Researcher: The target is 7,8-dihydroneopterin aldolase from Rhodospirillales, and the binder is a 65-residue minibinder.

Target sequence: MPAAMNKLFSQVTRPSARVLPGRALARLFVRDMELLAVVGIYDHEKTVPQRIRVSLDLHVLDRVGPKRDEIADVVSYEEAVETVRGIVGAGHVNLLETLAERIAAALLADVRIRAVTVRIEKLDAFAEAASVGIEITRGQP

Starting binder sequence: GITEIYNFNWKGYRWRIFKKEDGYIVKVIEDGKEYRHEFSKSLFKQKKKAFDMMKRQAEEAARRR

The two are predicted to dock like this:
């Protein structure tokens, strides 16, 4: 893992002093989620939607000990997808970074998510480019 | 002349798109109010996949009723 990513994980302080040996992070992901978004600064971009592609990487504490087959015990990719849909569909924004920051902040409200990487791409901005976009990584305070 | 190439209801708004000799006209109608954009041929080509996706979503929504 990149040194910066390791620092993000190591900087997280849990409320209790309990540290379990061998704790690892799992990566939950949503890959290449295609959506229509009203994004951009040009007049047509304020009303006419364009195709975007959203990808998420969520780094969550891996479960240790006896695992139960319970949906309430795991971070849900369905909830992550719903979060993206809600934020993207909430109306016009000027910058992809605004969407990315809002998505990251909303996902990090679940303290089980230790870090999130959000990538958002415009698919139709330039004929010669497959996409253009931004990728951000954010962690728990 | 002018030819209508898209006419669909997407997210509660009527979308109508017309091809003309030197470009396209995109109209969005909300509660009787019309927003109009003129697109060059190149800009429309860049946005065509989004319009096709909107049309597919509109058709799926109509089937569910």

What is the site like?

Modeller: It spans the target's strand residues Glu34 to Leu36, a stretch from Asp43 to Arg51 that runs through helix, loop and strand, and a loop from Asp124 to Ala127. Every structure and binding outcome discussed here is computed rather than measured.

Researcher: The starting binder is our working design. What is the predicted effect of mutating its Lys49 to Ala and Gln57 to Asn?

Modeller: Negative. Both sit on the binder's helix. Lys49 rests against the target's Arg51 despite their like charges, and Gln57 grazes the target's Leu36. The variant has no reliable bound pose, and with both changed together, neither can be singled out.

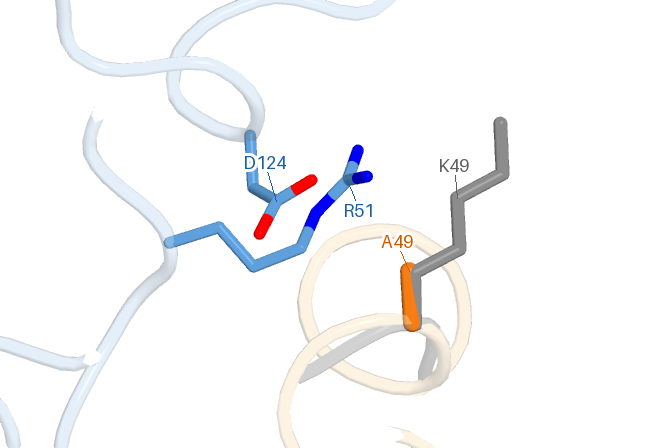
Lys49 to Ala near target Arg51 and Asp124, with the old side chain gray, the new one orange and target residues blue. Only one of the repeated predictions is pictured each time, with dashes for its possible hydrogen bonds; the text follows the consensus of the predictions, so the two can differ.

Researcher: Is binding worse or better with Gln57 to Phe?

Modeller: Worse, by prediction. A phenyl ring might seem a natural partner for the target's Leu36, which the glutamine only brushes, but the variant cannot be placed with confidence. The contacts don't explain why.

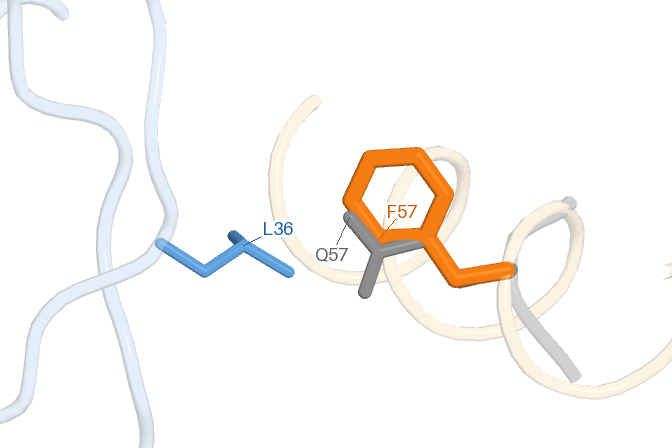
Gln57 to Phe beside target Leu36.

Researcher: What happens to binding if we go with Lys47 to Tyr?

Modeller: It is predicted to get much weaker. Lys47, on the binder's helix, lightly touches the target's His44 and Gln50, and with tyrosine no dependable pose emerges. Losing a flexible, positive side chain may cost more than those light contacts suggest.

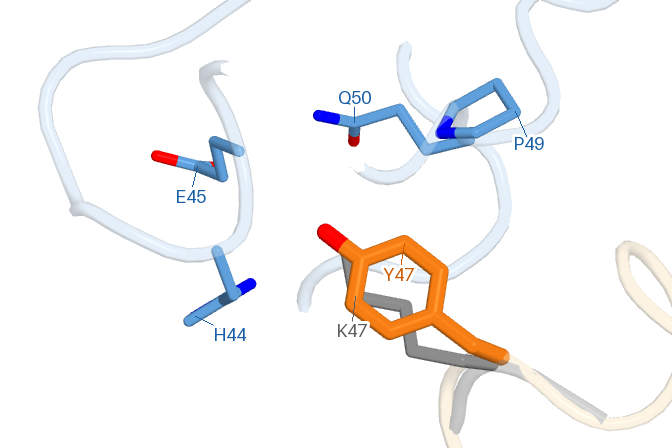
Lys47 to Tyr, laid onto the earlier design's pose, with target His44, Glu45, Pro49 and Gln50.

Researcher: Can the Ala50 to Tyr variant out-bind the working design?

Modeller: No, it is predicted to fall far short. This helix alanine sits against the target's Gln50, whereas the tyrosine variant has no clear placement. I infer that a spot suited to a methyl group has no room for a ring.

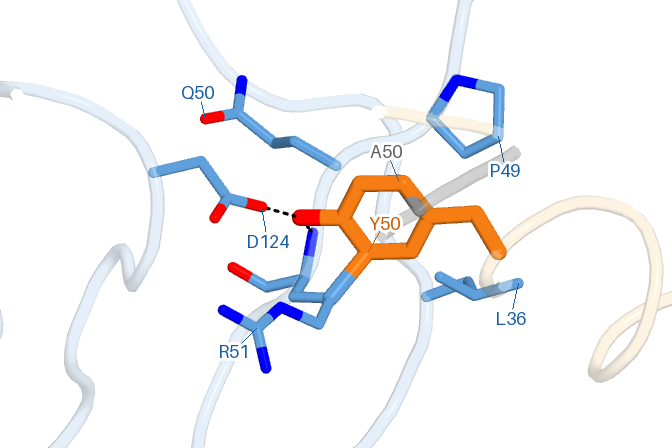
Ala50 to Tyr among target Leu36, Pro49, Gln50, Arg51 and Asp124.

Researcher: How does Lys49 to Tyr change affinity for the target?

Modeller: It probably lowers it sharply, according to the prediction. Tyrosine removes the like charge beside the target's Arg51, yet the pose becomes uncertain. Perhaps the ring cannot reproduce the way lysine lies against that arginine.

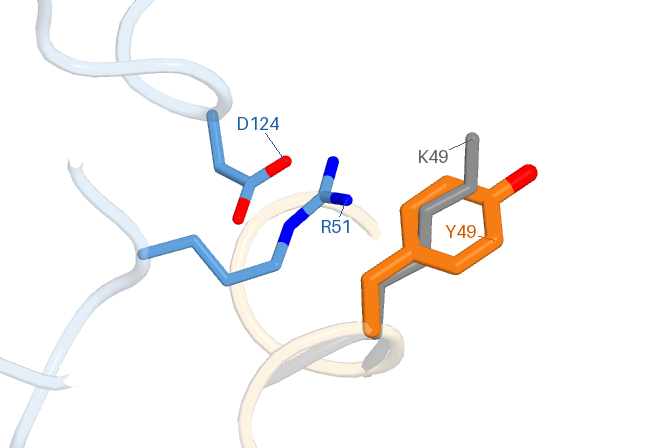
Lys49 to Tyr near target Arg51 and Asp124.

Researcher: What is the expected effect of Phe51 to Pro?

Modeller: Negative, strongly so. The binder's Phe51 makes a hydrophobic contact with the target's Val48, and the variant has no trustworthy pose. Proline removes the ring and lacks the backbone amide hydrogen a helix relies on, so both packing and fold may suffer.

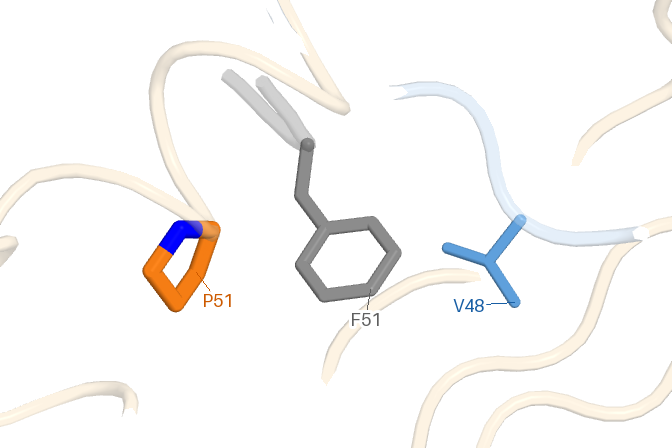
Phe51 to Pro, overlaid on the earlier design's pose, with target Val48.

Researcher: Is binding worse or better with Trp10 to Ile?

Modeller: The prediction is worse. Trp10, on the binder's first strand, covers the target's Leu36 and Pro49. With isoleucine the placement is unreliable. It is hydrophobic too, but may be too small to span that surface.

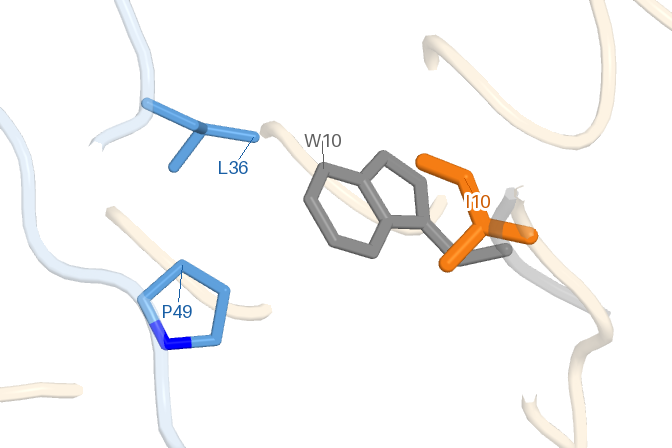
Trp10 to Ile beside target Leu36 and Pro49.

Researcher: What happens if we pair Ser42 to Glu with Lys47 to Tyr?

Modeller: Predicted binding gets much weaker. The binder's Ser42, on the helix, has no steady target contact, while its Lys47 skims the target's His44 and Gln50. The pair gives no convincing pose. Tyrosine alone fared similarly, so we learn only that glutamate doesn't rescue it.

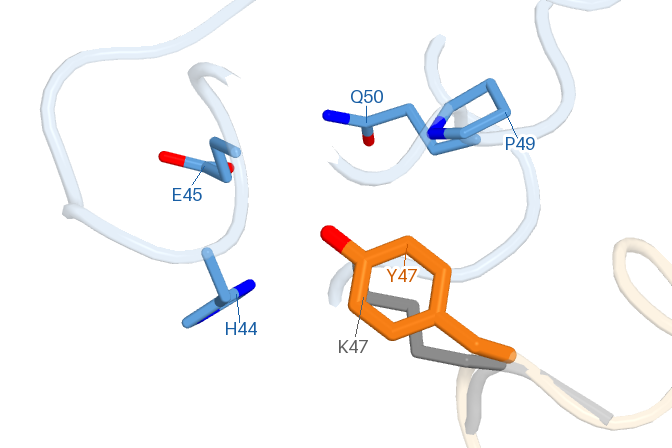
Lys47 to Tyr, laid onto the earlier design's pose, near target His44, Glu45, Pro49 and Gln50.

Researcher: Can Lys47 to Ser out-bind the working design?

Modeller: No, its computed binding falls far short. Lysine's light contacts with the target's His44 and Gln50 again give way to an uncertain pose. Since small serine and large tyrosine both lose, bulk alone is an unlikely cause, and the missing charge is a plausible one. The starting binder remains the working design.

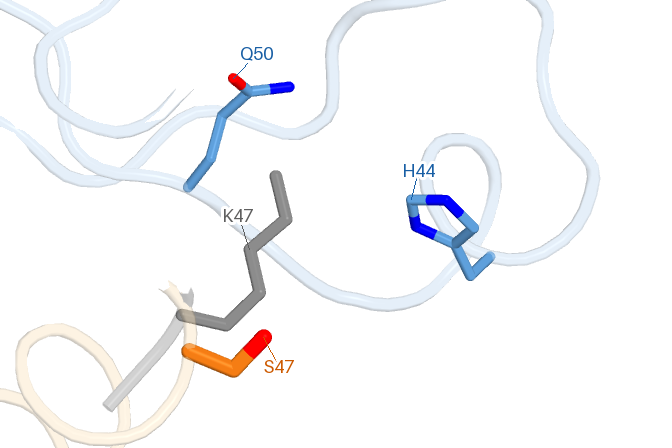
Lys47 to Ser, overlaid on the earlier design's pose, with target His44 and Gln50.

Researcher: How does Gln46 to Arg change affinity?

Modeller: It probably raises it, by prediction. From the binder's helix, glutamine only just reaches the target's Asp124 and Ala125. Arginine hydrogen-bonds to the backbone of Ala125 and lies against Phe126 and Ala127 in the same target loop. Its extra length and hydrogen-donating tip seem to suit that loop. Arg46 joins the working design.

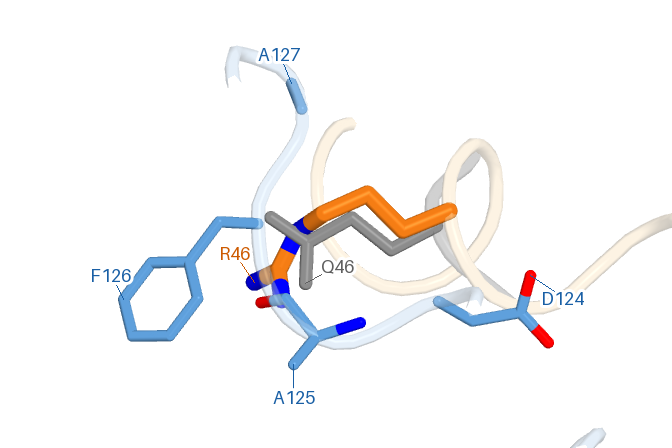
Gln46 to Arg with target Asp124, Ala125, Phe126 and Ala127.

Researcher: What is the modelled effect of Lys47 to Arg?

Modeller: Positive, by a wide margin. In the working design, lysine grazes the target's His44, Gln50 and Asp124. Arginine hydrogen-bonds to His44, settles against Gln50 and Asp124, and forms a salt bridge with the target's Glu45. The charge is unchanged, so the gain likely comes from the reach and breadth of the guanidinium group.

Elsewhere, binder Tyr35 now meets target Thr47, and binder Arg46 adds a hydrogen bond to the backbone of target Asp124, while binder Met53 loses touch with target Arg51. Arg47 is carried forward.

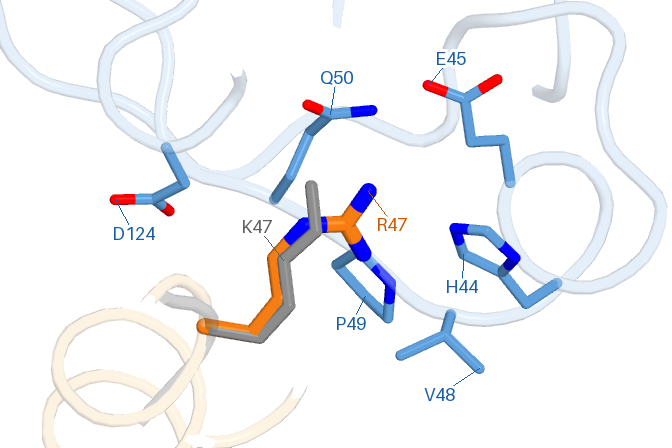
Lys47 to Arg among target His44, Glu45, Gln50 and Asp124.

Researcher: What happens with Arg47 to Gly together with Lys49 to Arg?

Modeller: Binding is expected to get much weaker. Glycine removes the side chain that bridges to the target's Glu45 and may loosen the helix, while arginine at binder position 49 keeps a positive charge near the target's Arg51. No reliable pose results. I suspect the glycine, but this round doesn't separate the two.

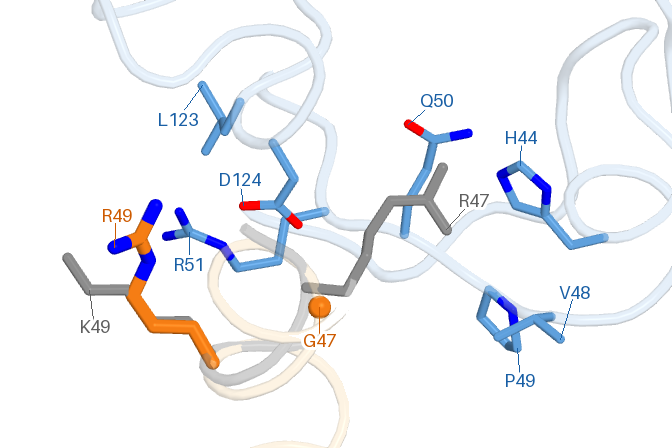
Arg47 to Gly and Lys49 to Arg, laid onto the earlier design's pose, with target His44, Gln50, Arg51 and Asp124.

Researcher: Can the Ile17 to Val variant out-bind the working design?

Modeller: No, the prediction is a tie. Neither side chain at this position on the binder's second strand keeps contact with the target, and the small trim appears to be tolerated. The working design keeps isoleucine.

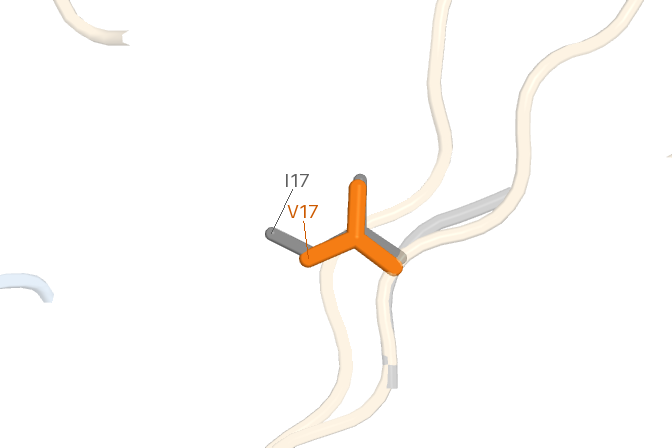
Ile17 to Val, with no target residue close enough to be drawn.

Researcher: How does Gln57 to Arg change affinity?

Modeller: It is predicted to lower it a great deal. Glutamine brushes the target's Leu36, and arginine brushes both that residue and the target's Glu34, without forming a salt bridge. Such faint contacts don't account for so large a loss.

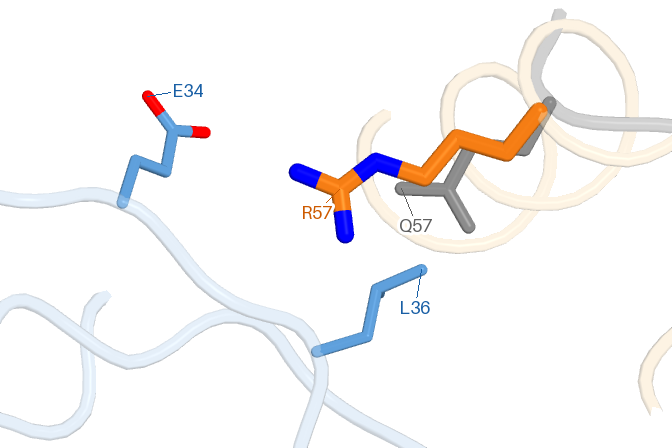
Gln57 to Arg near target Glu34 and Leu36.

Researcher: What is the predicted effect of Tyr13 to Lys with Tyr35 to Lys?

Modeller: Positive. Position 13, on the binder's second strand, has no lasting target contact before or after. On its fourth strand, Tyr35 rests on the target's Thr47, which lysine only skims. Binder Arg47 also loses its hydrogen bond to target His44, so the contacts don't explain the gain. Added positive charge may suit a site with several acidic residues, but neither mutation can be credited alone. Both enter the working design.

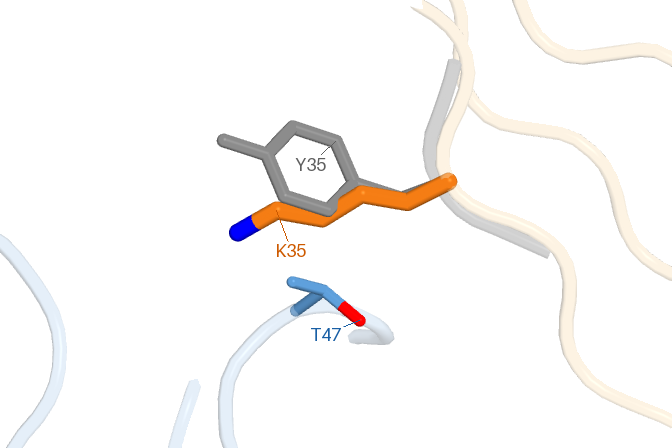
Tyr35 to Lys beside target Thr47.

Researcher: What happens to binding if we go with Arg46 to Val?

Modeller: It gets much weaker in the prediction. Arginine hydrogen-bonds to the target's backbone at Asp124 and Ala125 and leans on Phe126 and Ala127. The valine variant cannot be placed reliably, plausibly because its short side chain can neither reach as far nor donate hydrogen bonds.

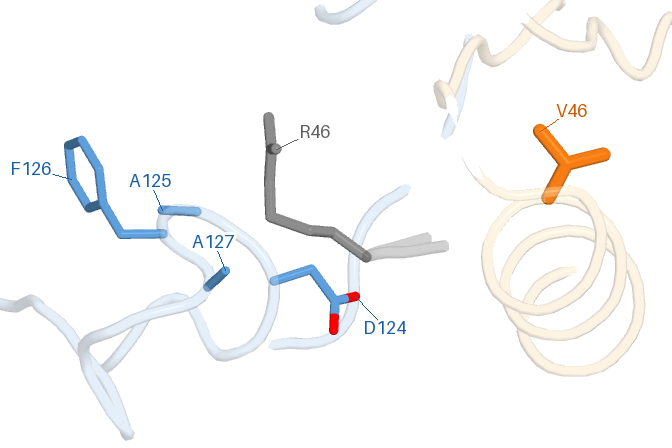
Arg46 to Val, overlaid on the earlier design's pose, with target Asp124, Ala125, Phe126 and Ala127.

Researcher: Is binding worse or better with Phe39 to Ser plus Arg46 to Met?

Modeller: Far worse, as computed. Phe39, on the binder's fourth strand, lies against the target's His44 and Val48, and serine removes that ring. Methionine keeps some of arginine's length but cannot donate its hydrogen bonds to the target loop. The pose is uncertain, and either mutation or both could be responsible.

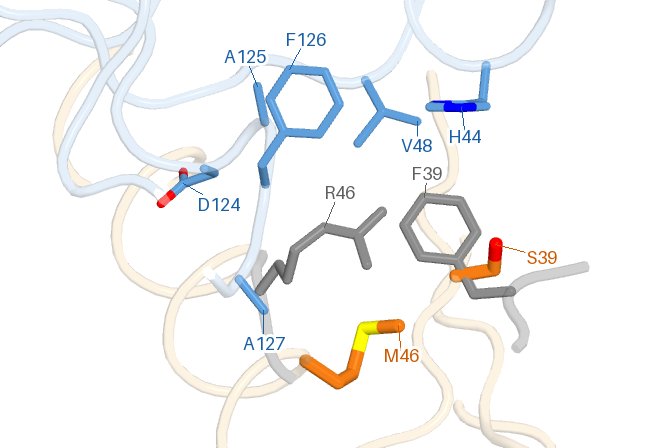
Arg46 to Met and Phe39 to Ser, laid onto the earlier design's pose, with target His44, Val48 and Asp124 through Ala127.

Researcher: What happens if we go with Lys49 to Asp?

Modeller: Nothing really; predicted binding is roughly unchanged. Aspartate stays against the target's Arg51 and turns a like-charge pairing into a salt bridge, and binder Trp15 gains contact with target Thr47. However, the target's Asp124 loses its backbone hydrogen bond from binder Arg46 and its packing with binder Arg47. These changes may cancel. Lys49 stays.

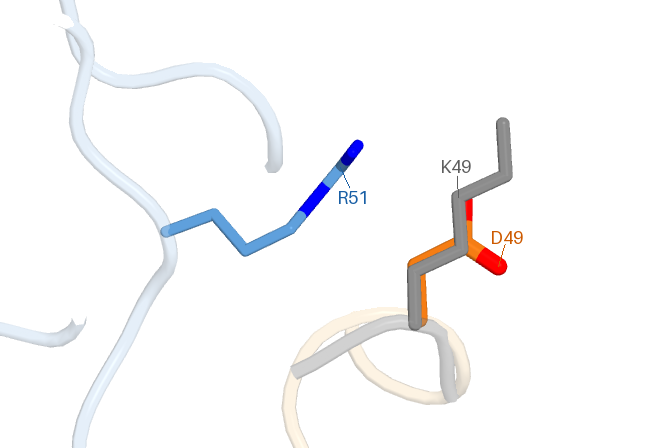
Lys49 to Asp beside target Arg51.

Researcher: Which design comes out best overall?

Modeller: The one carrying Tyr13 to Lys, Tyr35 to Lys, Gln46 to Arg and Lys47 to Arg. Its predicted binding is far better than the starting binder's, and its interface is modelled with confidence.

Final sequence: GITEIYNFNWKGKRWRIFKKEDGYIVKVIEDGKEKRHEFSKSLFKRRKKAFDMMKRQAEEAARRR

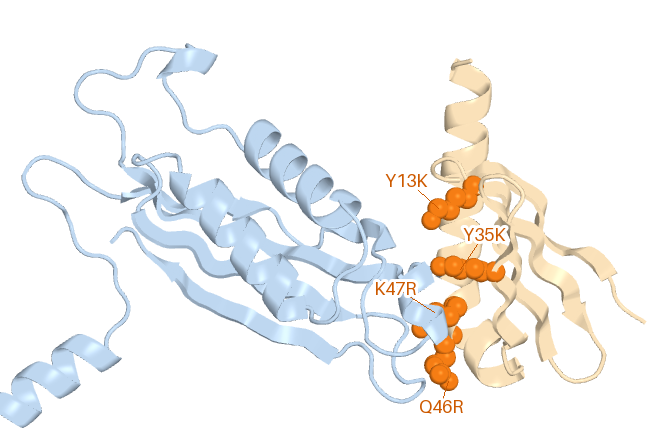
The whole final complex, with the target pale blue, the binder pale orange and side chains that differ from the start as orange spheres.

Researcher: So what does this target want from a binder?

Modeller: The predictions favor arginines at binder positions 46 and 47, the first hydrogen-bonding to the target's backbone at Asp124 and Ala125, the second pairing with the target's Glu45.

They also favor a broad hydrophobic face. The binder's Trp10, Trp15, Phe39, Phe51, Met53 and Met54 together cover the target's Leu36, Val48 and Pro49. Alongside, binder His37 hydrogen-bonds to target Thr47, binder Leu43 meets target His44, and the binder's small Ala50 fits against target Gln50. Lysines at binder positions 13 and 35 are favored as a pair, and position 49 takes lysine or aspartate about equally well.

In the binder, the predictions argue against valine at 46, serine or tyrosine at 47, tyrosine at 49 or 50, proline at 51, isoleucine at 10, and phenylalanine or arginine at 57. They favor judging each new contact by what happens across the whole interface, since even an added salt bridge can leave expected binding unchanged.